# Mutating a minibinder against a Nocardioides DinB family protein

A loop histidine, with a ring suited to both packing and hydrogen bonding, marked one side of the site on this DinB family protein from Nocardioides. The binder was a helical minibinder of 66 residues. All structures were computed, so every effect on binding is a prediction and not a measurement.

Target sequence: MDETAGARIDSRLGSRVDPLVDPEREAMAPDPTRDLLLAWLGSKRRHVRTQVAEMTPHDRRAARLPSGWTPLGLVQHLTRDVETYWFAHALAGEDVDLPVGHAGWEVAEDADDVALLAAYDHACVHSDEVVRTLDLDDPPARPTGVPYASVHEVLLHVLVETATHAGHLDAVRELADGHQRLVLDAPDEG

Starting binder: MTRMERMDDAFIAFLRANPELLNRAASPETYLEILELFKEETGFDPMGDPQFSPQSYDAALREVRR

Computed backbone of the complex, before any changes:
Amino acid sequence: MDETAGARIDSRLGSRVDPLVDPEREAMAPDPTRDLLLAWLGSKRRHVRTQVAEMTPHDRRAARLPSGWTPLGLVQHLTRDVETYWFAHALAGEDVDLPVGHAGWEVAEDADDVALLAAYDHACVHSDEVVRTLDLDDPPARPTGVPYASVHEVLLHVLVETATHAGHLDAVRELADGHQRLVLDAPDEG
Amino acid sequence: MTRMERMDDAFIAFLRANPELLNRAASPETYLEILELFKEETGFDPMGDPQFSPQSYDAALREVRR
């Protein structure tokens, strides 16, 4: 095996070879933990997406808590400050435009709700594409001001933040129209 | 001016006034320590603000380092 591969690295059996030199091995490496984390994140993304999509355009733009955020601002924040920031920018090292300060929460007065929701969907698809090329133990490609050591830690952080904001959104929606959401949930099945 | 806008401005000013904090090794622990010092100095509490995030913290670092 090692002699036919012409490699100074001869341990496909029982020891680790650098996977960066074998794209087929990288592409075919299943990871049930990564898949489960993506499924739960998918569930919380759909939770947010569905709640906002079911609100009226007026309610999507209303700030009902003293902190002043709006449901549509939350979607934009999750798109730019969470999905794009952690996956495209940090994990993949892509050059992206990122908000300054809290600007990710600030939705333009004439913003198109359908376009903002679609932008969230597109960012989530890209995030999953990024993660599926990585191992949970891989470090992020780009250092950030709050560095996590691995893809695994970033996924946990994004899941927790998305779920926390889903809970914030549930309370705001109840204030807006009385709708109540069942807390028990399930992973998003791909 | 919103509370978040005031906090963003105050945080950038705080970092500029305390440049030694930027020499600390980056970690989640350092992040929380810097936010606690900011809270003690100014009364703003980013750890209790749902709109404050690791991206907004990192944006302040980028602004100060320009």
């Amino acid at each position: 095996m090692d002699e036919t591969a012409g490699a100074r690295i001869d341990s496909r059996l029982g020891s680790r070879v650098d996977p960066l030199v074998d794209p087929e091995r990288e592409a075919m490496a299943p990871d049930p933990t990564r898949d489960l984390l993506l499924a739960w994140l998918g569930s919380k993304r759909r939770h947010v997406r569905t709640q906002v999509a079911e609100m009226t355009p007026h309610d999507r733009r209303a700030a009902r808590l003293p902190s002043g955020w709006t449901p549509l601002g939350l979607v934009q924040h999750l798109t730019r400050d969470v999905e794009t920031y952690w996956f495209a920018h940090a994990l993949a090292g892509e050059d992206v435009d990122l908000p300054v300060g809290h600007a990710g929460w600030e939705v333009a007065e004439d913003a198109d709700d359908v376009a903002l929701l679609a932008a969230y969907d597109h960012a989530c698809v890209h995030s999953d594409e990024v993660v599926r090329t990585l191992d949970l133990d891989d470090p992020p490609a780009r250092p950030t001001g709050v560095p996590y050591a691995s893809v695994h830690e970033v996924l946990l952080h994004v899941l927790v933040e998305t779920a926390t904001h889903a809970g914030h959104l549930d309370a705001v929606r109840e204030l807006a129209d009385g709708h109540q959401r069942l807390v028990l949930d399930a992973p998003d099945e791909g | 001016m919103t509370r978040m806008e005031r906090m963003d401005d105050a945080f950038i000013a705080f970092l500029r006034a305390n440049p030694e904090l930027l020499n600390r090794a980056a970690s989640p622990e350092t992040y929380l320590e810097i936010l606690e010092l900011f809270k003690e100095e100014t009364g703003f509490d980013p750890m209790g603000d749902p709109q404050f995030s690791p991206q907004s913290y990192d944006a302040a670092l980028r602004e100060v380092r320009r």

In the starting model, the binder's first helix met that histidine, target His102, through Met4, Glu5 and Asp8. Binder Gln51 reached from a loop to target Trp69 and Trp105, while the third and fourth helices lay along the target loop from Thr144 to Tyr148. A script chose the mutations, making each variant from the incumbent, the best design at that point.

## Aspartate 8 to serine

Changing binder aspartate 8 to serine sharply decreased predicted affinity. From the first helix, the aspartate had packed against target Gly101 and hydrogen-bonded to the backbone and ring of His102. Serine was perhaps too short to do the same, although the variant could not be placed reliably enough to tell.

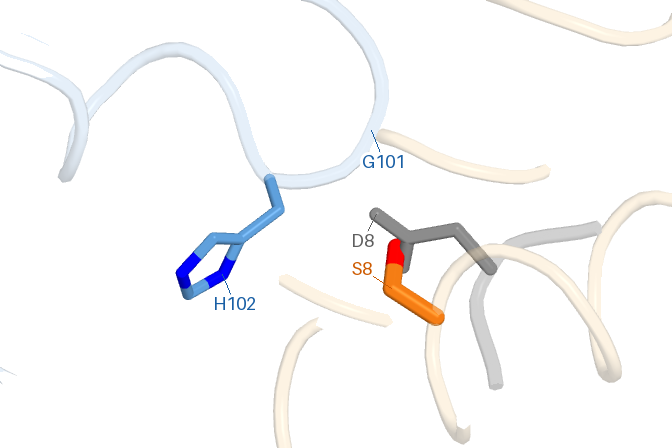
Binder aspartate 8 (gray) to serine (orange), with target Gly101 and His102 in blue. Each close-up shows one of several predicted models, with close polar atoms joined by dashes; the text follows the consensus of the predictions, so the two can differ.

## Tyrosine 57 to asparagine

Mutating tyrosine 57 to asparagine, in the binder's fourth helix, was predicted to be severely damaging. The tyrosine had rested on target Gly145 and Val146, and without it no dependable binding mode emerged. A small polar amide probably made a poor cover for that surface.

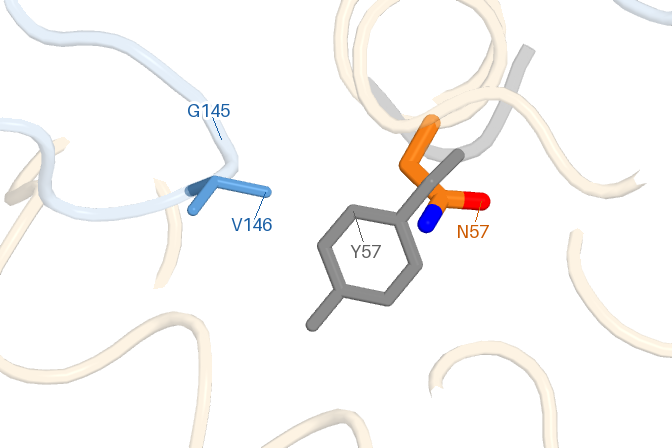
Binder tyrosine 57 to asparagine, beside target Gly145 and Val146.

## Aspartate 8 to serine and glutamine 51 to aspartate

Combining aspartate 8 to serine with glutamine 51 to aspartate was computed to be highly unfavorable. Binder Gln51 had lain against target Trp69 and Trp105 and hydrogen-bonded to the Ser67 backbone. The variant's placement was uncertain, but the serine alone had already caused that, so the new aspartate's effect remained unknown.

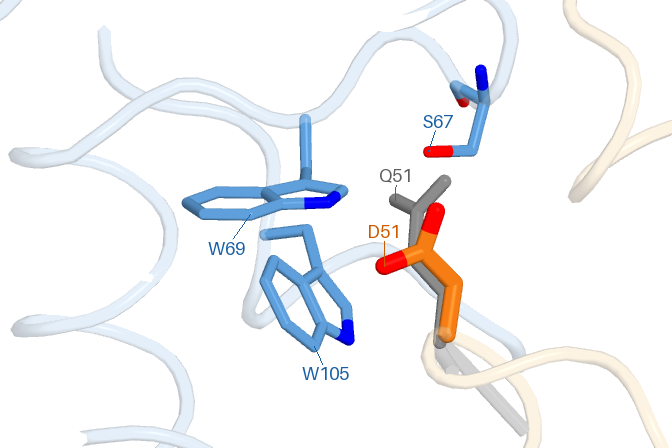
Binder glutamine 51 to aspartate, overlaid on the earlier pose near target Ser67, Trp69 and Trp105.

## Serine 27 to phenylalanine and glutamine 51 to valine

Serine 27 to phenylalanine, together with glutamine 51 to valine, was predicted to impair binding greatly. Binder Ser27, in a loop, had only grazed target Pro147. Added bulk there or a shorter reach toward the target tryptophans could have been responsible, but there was no trustworthy complex to inspect.

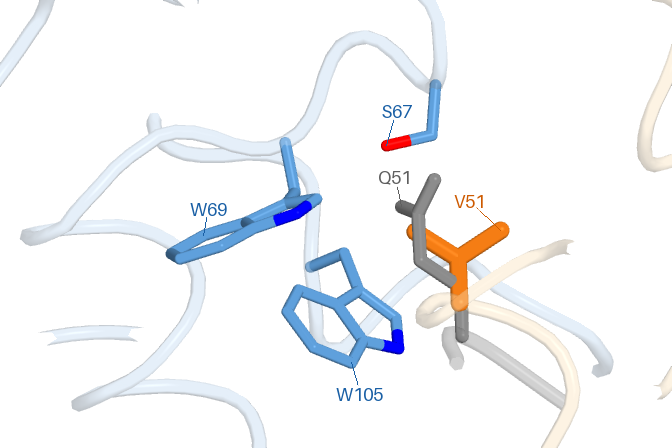
Binder glutamine 51 to valine, with target Ser67, Trp69 and Trp105.

## Methionine 4 to arginine

Predicted affinity decreased on changing binder methionine 4 to arginine. The arginine still leaned on target His102 and added a salt bridge to target Glu106. Meanwhile binder Glu5 lost its packing against the histidine and binder Asp8 gained some. The new charge pair apparently did not repay that rearrangement or the loss of a hydrophobic side chain.

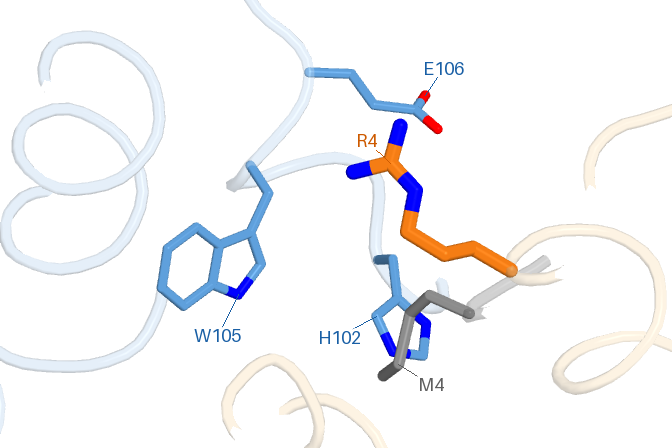
Binder methionine 4 to arginine, near target His102, Trp105 and Glu106.

## Tyrosine 57 to isoleucine

The binder mutation tyrosine 57 to isoleucine was predicted to destabilize the complex. Isoleucine made no lasting contact where the ring had covered target Gly145 and Val146. Binder Tyr31 picked up target Gly145, but binder Gln55 lost its hydrogen bond to target Asp81. Taken with the asparagine result, this suggested that the ring's reach and flatness mattered beyond hydrophobicity.

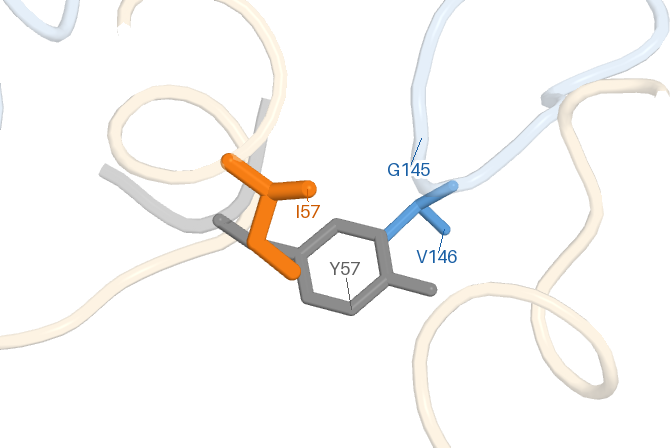
Binder tyrosine 57 to isoleucine, beside target Gly145 and Val146.

## Glutamine 51 to leucine and tyrosine 57 to arginine

Pairing glutamine 51 to leucine with tyrosine 57 to arginine was computed to be strongly unfavorable, leaving the starting design as the incumbent. The binder found no convincing position on the target. Removing the tyrosine from target Gly145 and Val146 may have been enough, and the leucine could not be judged separately.

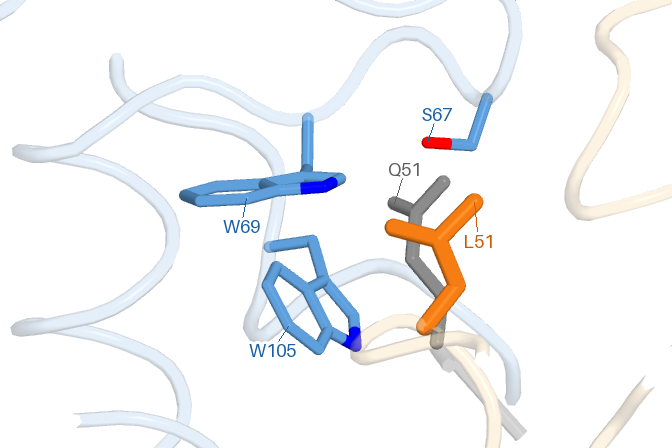
Binder glutamine 51 to leucine, with target Ser67, Trp69 and Trp105.

## Proline 28 to lysine and glutamine 55 to glutamate

With proline 28 to lysine and glutamine 55 to glutamate, predicted affinity increased greatly, and this variant became the incumbent. In the binder's third helix, Lys28 kept the proline's contact with target Tyr148 and added a salt bridge to target Glu153.

In the fourth helix, binder Glu55 stayed against target Asp81 and Tyr85 but traded hydrogen bonds with Asp81 and the Pro99 backbone for ones with target Trp86 and His157. Those rings can donate hydrogen bonds to a carboxylate, which perhaps offset repulsion from nearby target Glu161. The binder's N-terminal end also settled onto target Ser67 and Gly68. Neither mutation was tested alone, so the credit belonged to the pair.

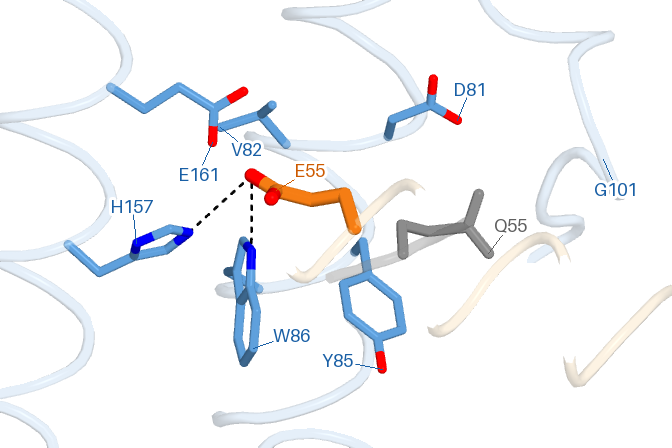
Binder glutamine 55 to glutamate, among target Asp81, Tyr85, Trp86, His157 and Glu161.

## Lysine 28 to glutamine and arginine 62 to lysine

Lysine 28 to glutamine plus arginine 62 to lysine was predicted to be very damaging. Binder Gln28 hydrogen-bonded to the target Pro147 backbone but gave up Tyr148 and the Glu153 salt bridge. In the fourth helix, binder Arg62 had spanned target Leu98, the Pro99 backbone and Val100, whereas lysine, lacking the broad guanidinium group, kept only Val100. Either loss could have contributed.

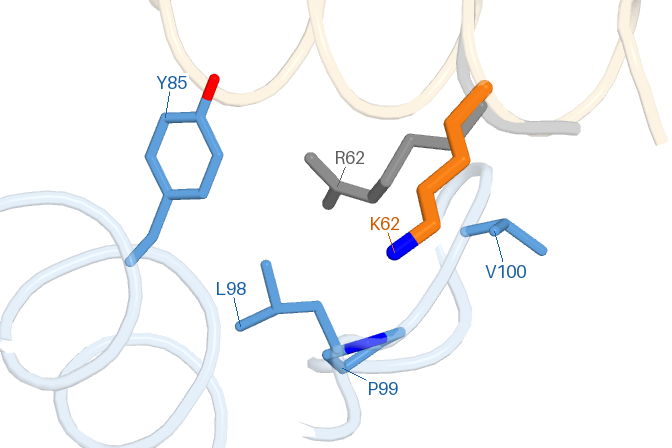
Binder arginine 62 to lysine, with target Tyr85, Leu98, Pro99 and Val100.

## Arginine 3 to lysine and arginine 66 to glutamate

Predicted affinity decreased steeply with arginine 3 to lysine and arginine 66 to glutamate, at opposite ends of the binder chain. Arg3 had rested against target Ser67 and Arg66 had brushed target Val100, but neither replacement held a contact. Binder Met4 also let go of target Ser67, Trp69 and His102, suggesting a wider disturbance of the first helix.

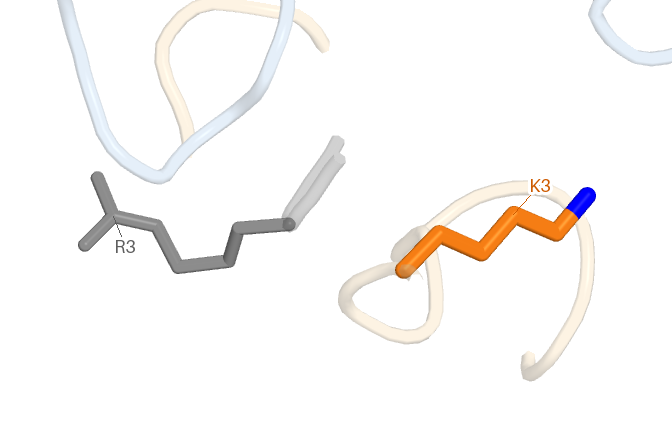
Binder arginine 3 to lysine, with the old binder overlaid on the new pose and no target residue near enough to draw.

## Glutamate 5 to lysine

Switching binder glutamate 5 to lysine was predicted to improve binding, and the mutation was carried forward. Both side chains packed against target His102, but the glutamate had sat close to the like charge of target Glu106, with which the lysine formed a salt bridge. Turning repulsion into attraction probably explained the gain. The earlier arginine at binder position 4 had reached the same partner while leaving the binder's glutamate in place.

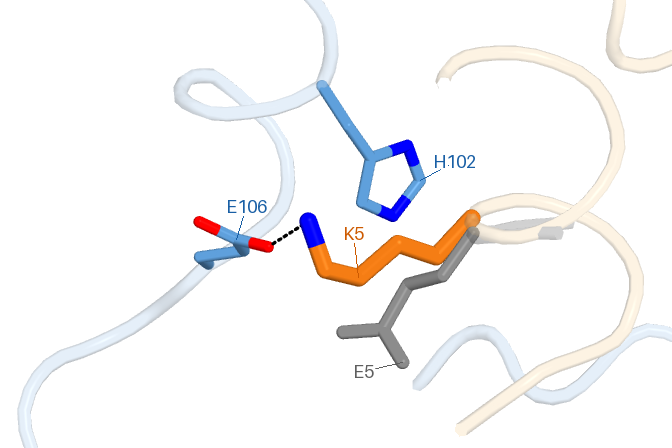
Binder glutamate 5 to lysine, beside target His102 and Glu106.

## Alanine 26 to asparagine and glutamine 51 to arginine

The binder loop mutations alanine 26 to asparagine and glutamine 51 to arginine were together computed to be unfavorable. Position 26 stayed at the fringe of the interface. In the incumbent, binder Gln51 hydrogen-bonded to target His165 and His168; arginine kept the tryptophan packing but bonded to target Ser67 and His102 instead. Binder Thr2 and Arg3 lost their hold on the target's Ser67 loop, possibly displaced by the longer side chain.

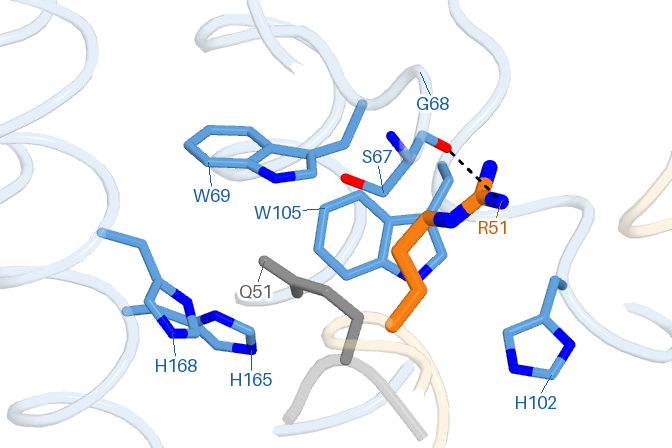
Binder glutamine 51 to arginine, among target Ser67, Trp69, His102, Trp105, His165 and His168.

## Glutamine 51 to isoleucine and tyrosine 57 to isoleucine

Glutamine 51 to isoleucine with tyrosine 57 to isoleucine was predicted to destabilize the complex severely. Binder Ile51 stayed against the target tryptophans but could not hydrogen-bond to His165 or His168, and binder Pro50 lost contact with the latter. Binder Ile57 reached target Val146 but not Gly145. That mutation had been unfavorable alone, so it probably bore part of the cost.

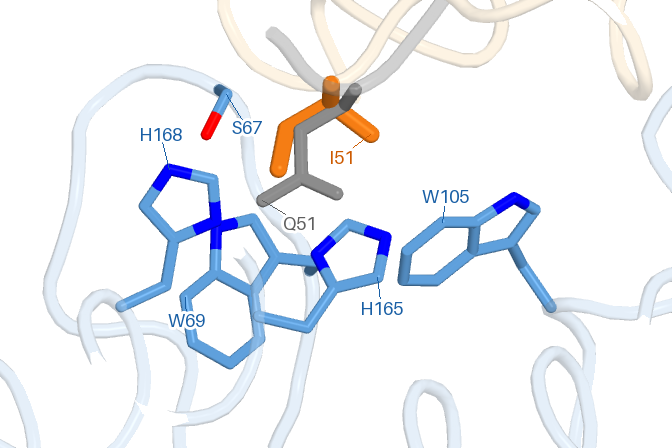
Binder glutamine 51 to isoleucine, with target Trp69, Trp105, His165 and His168.

## Lysine 5 to glutamate and aspartate 58 to tyrosine

Reverting lysine 5 to glutamate while changing aspartate 58 to tyrosine was predicted to impair binding drastically. No reliable arrangement of the complex remained. The reversion removed the partner of target Glu106. Binder Asp58, in the fourth helix, had hydrogen-bonded to target Tyr85 and the backbone of Gly145 and Val146, a compact network that a bulky ring seemed unlikely to reproduce.

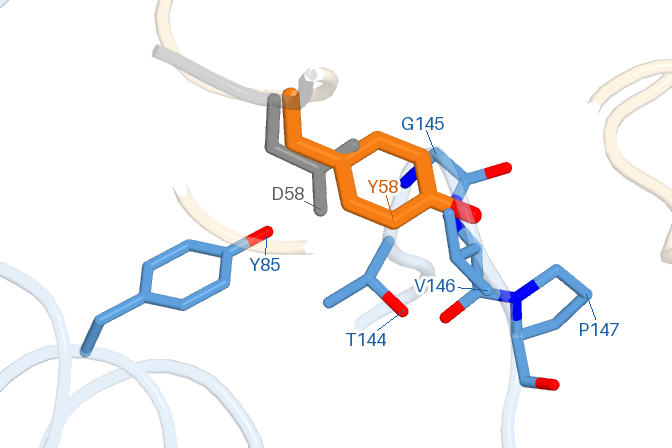
Binder aspartate 58 to tyrosine, overlaid on the earlier pose near target Tyr85, Gly145 and Val146.

## Threonine 2 to serine and glutamine 51 to leucine

Threonine 2 to serine with glutamine 51 to leucine was predicted to be advantageous, and the variant replaced the incumbent. Binder Ser2 touched target Gly68 as threonine had. Binder Leu51 gave up the histidine hydrogen bonds and the contact with target Trp105, packing against target Trp69 and His168. Leucine may have been cheaper to bury among those rings than an amide, but the contacts did not clearly explain the gain, and neither mutation was isolated.

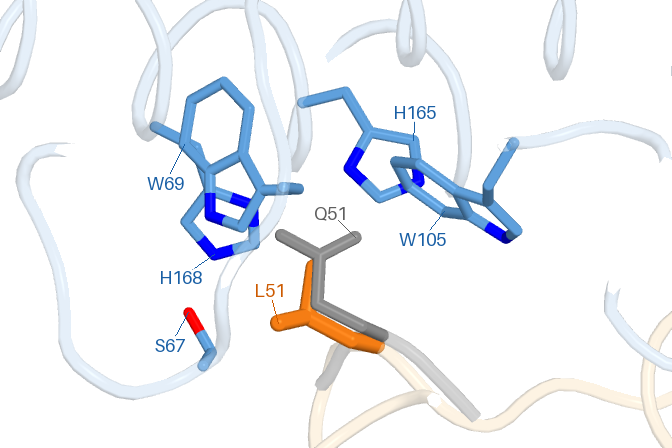
Binder glutamine 51 to leucine, with target Trp69, Trp105, His165 and His168.

## The final design and what the predictions favored

That last variant was the best overall, with predicted affinity far above the start and a confidently modelled interface. It carried threonine 2 to serine, glutamate 5 to lysine, proline 28 to lysine, glutamine 51 to leucine and glutamine 55 to glutamate.

Final binder: MSRMKRMDDAFIAFLRANPELLNRAASKETYLEILELFKEETGFDPMGDPLFSPESYDAALREVRR

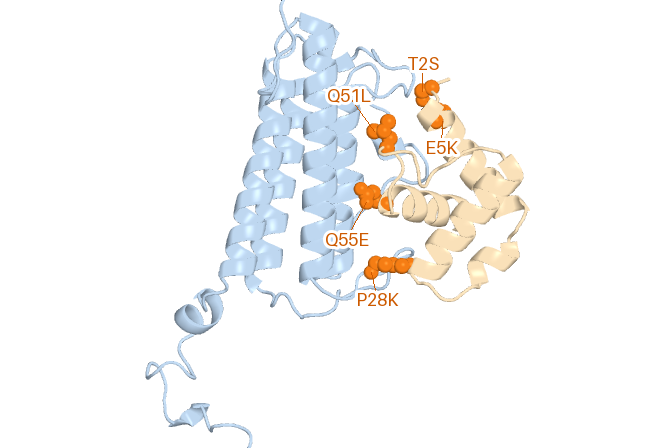
The final complex, with the target in pale blue, the binder in pale orange and side chains that differ from the start as orange spheres.

The predictions favored lysines at binder positions 5 and 28, facing target Glu106 and Glu153, though only the first was tested alone. Around target His102, they preferred a binder with methionine at 4 and a hydrogen-bonding aspartate at 8. The best fourth helix offered glutamate at 55 to target Trp86 and His157, an aromatic ring at 57 and aspartate at 58 to target Gly145 and Val146, and arginine at 62 to the target's Pro99 loop. Beside target Trp69, binder position 51 accommodated glutamine or, in company with Ser2, leucine.

The clearest things to avoid were removing the binder's Tyr57 ring, shortening Asp8 to serine and trading Met4 for arginine. Variants that swapped Arg3 or Arg62 for lysine also fared badly, though each carried a second mutation. In these models, the target rewarded complementary charge when the surrounding packing and hydrogen bonding largely survived.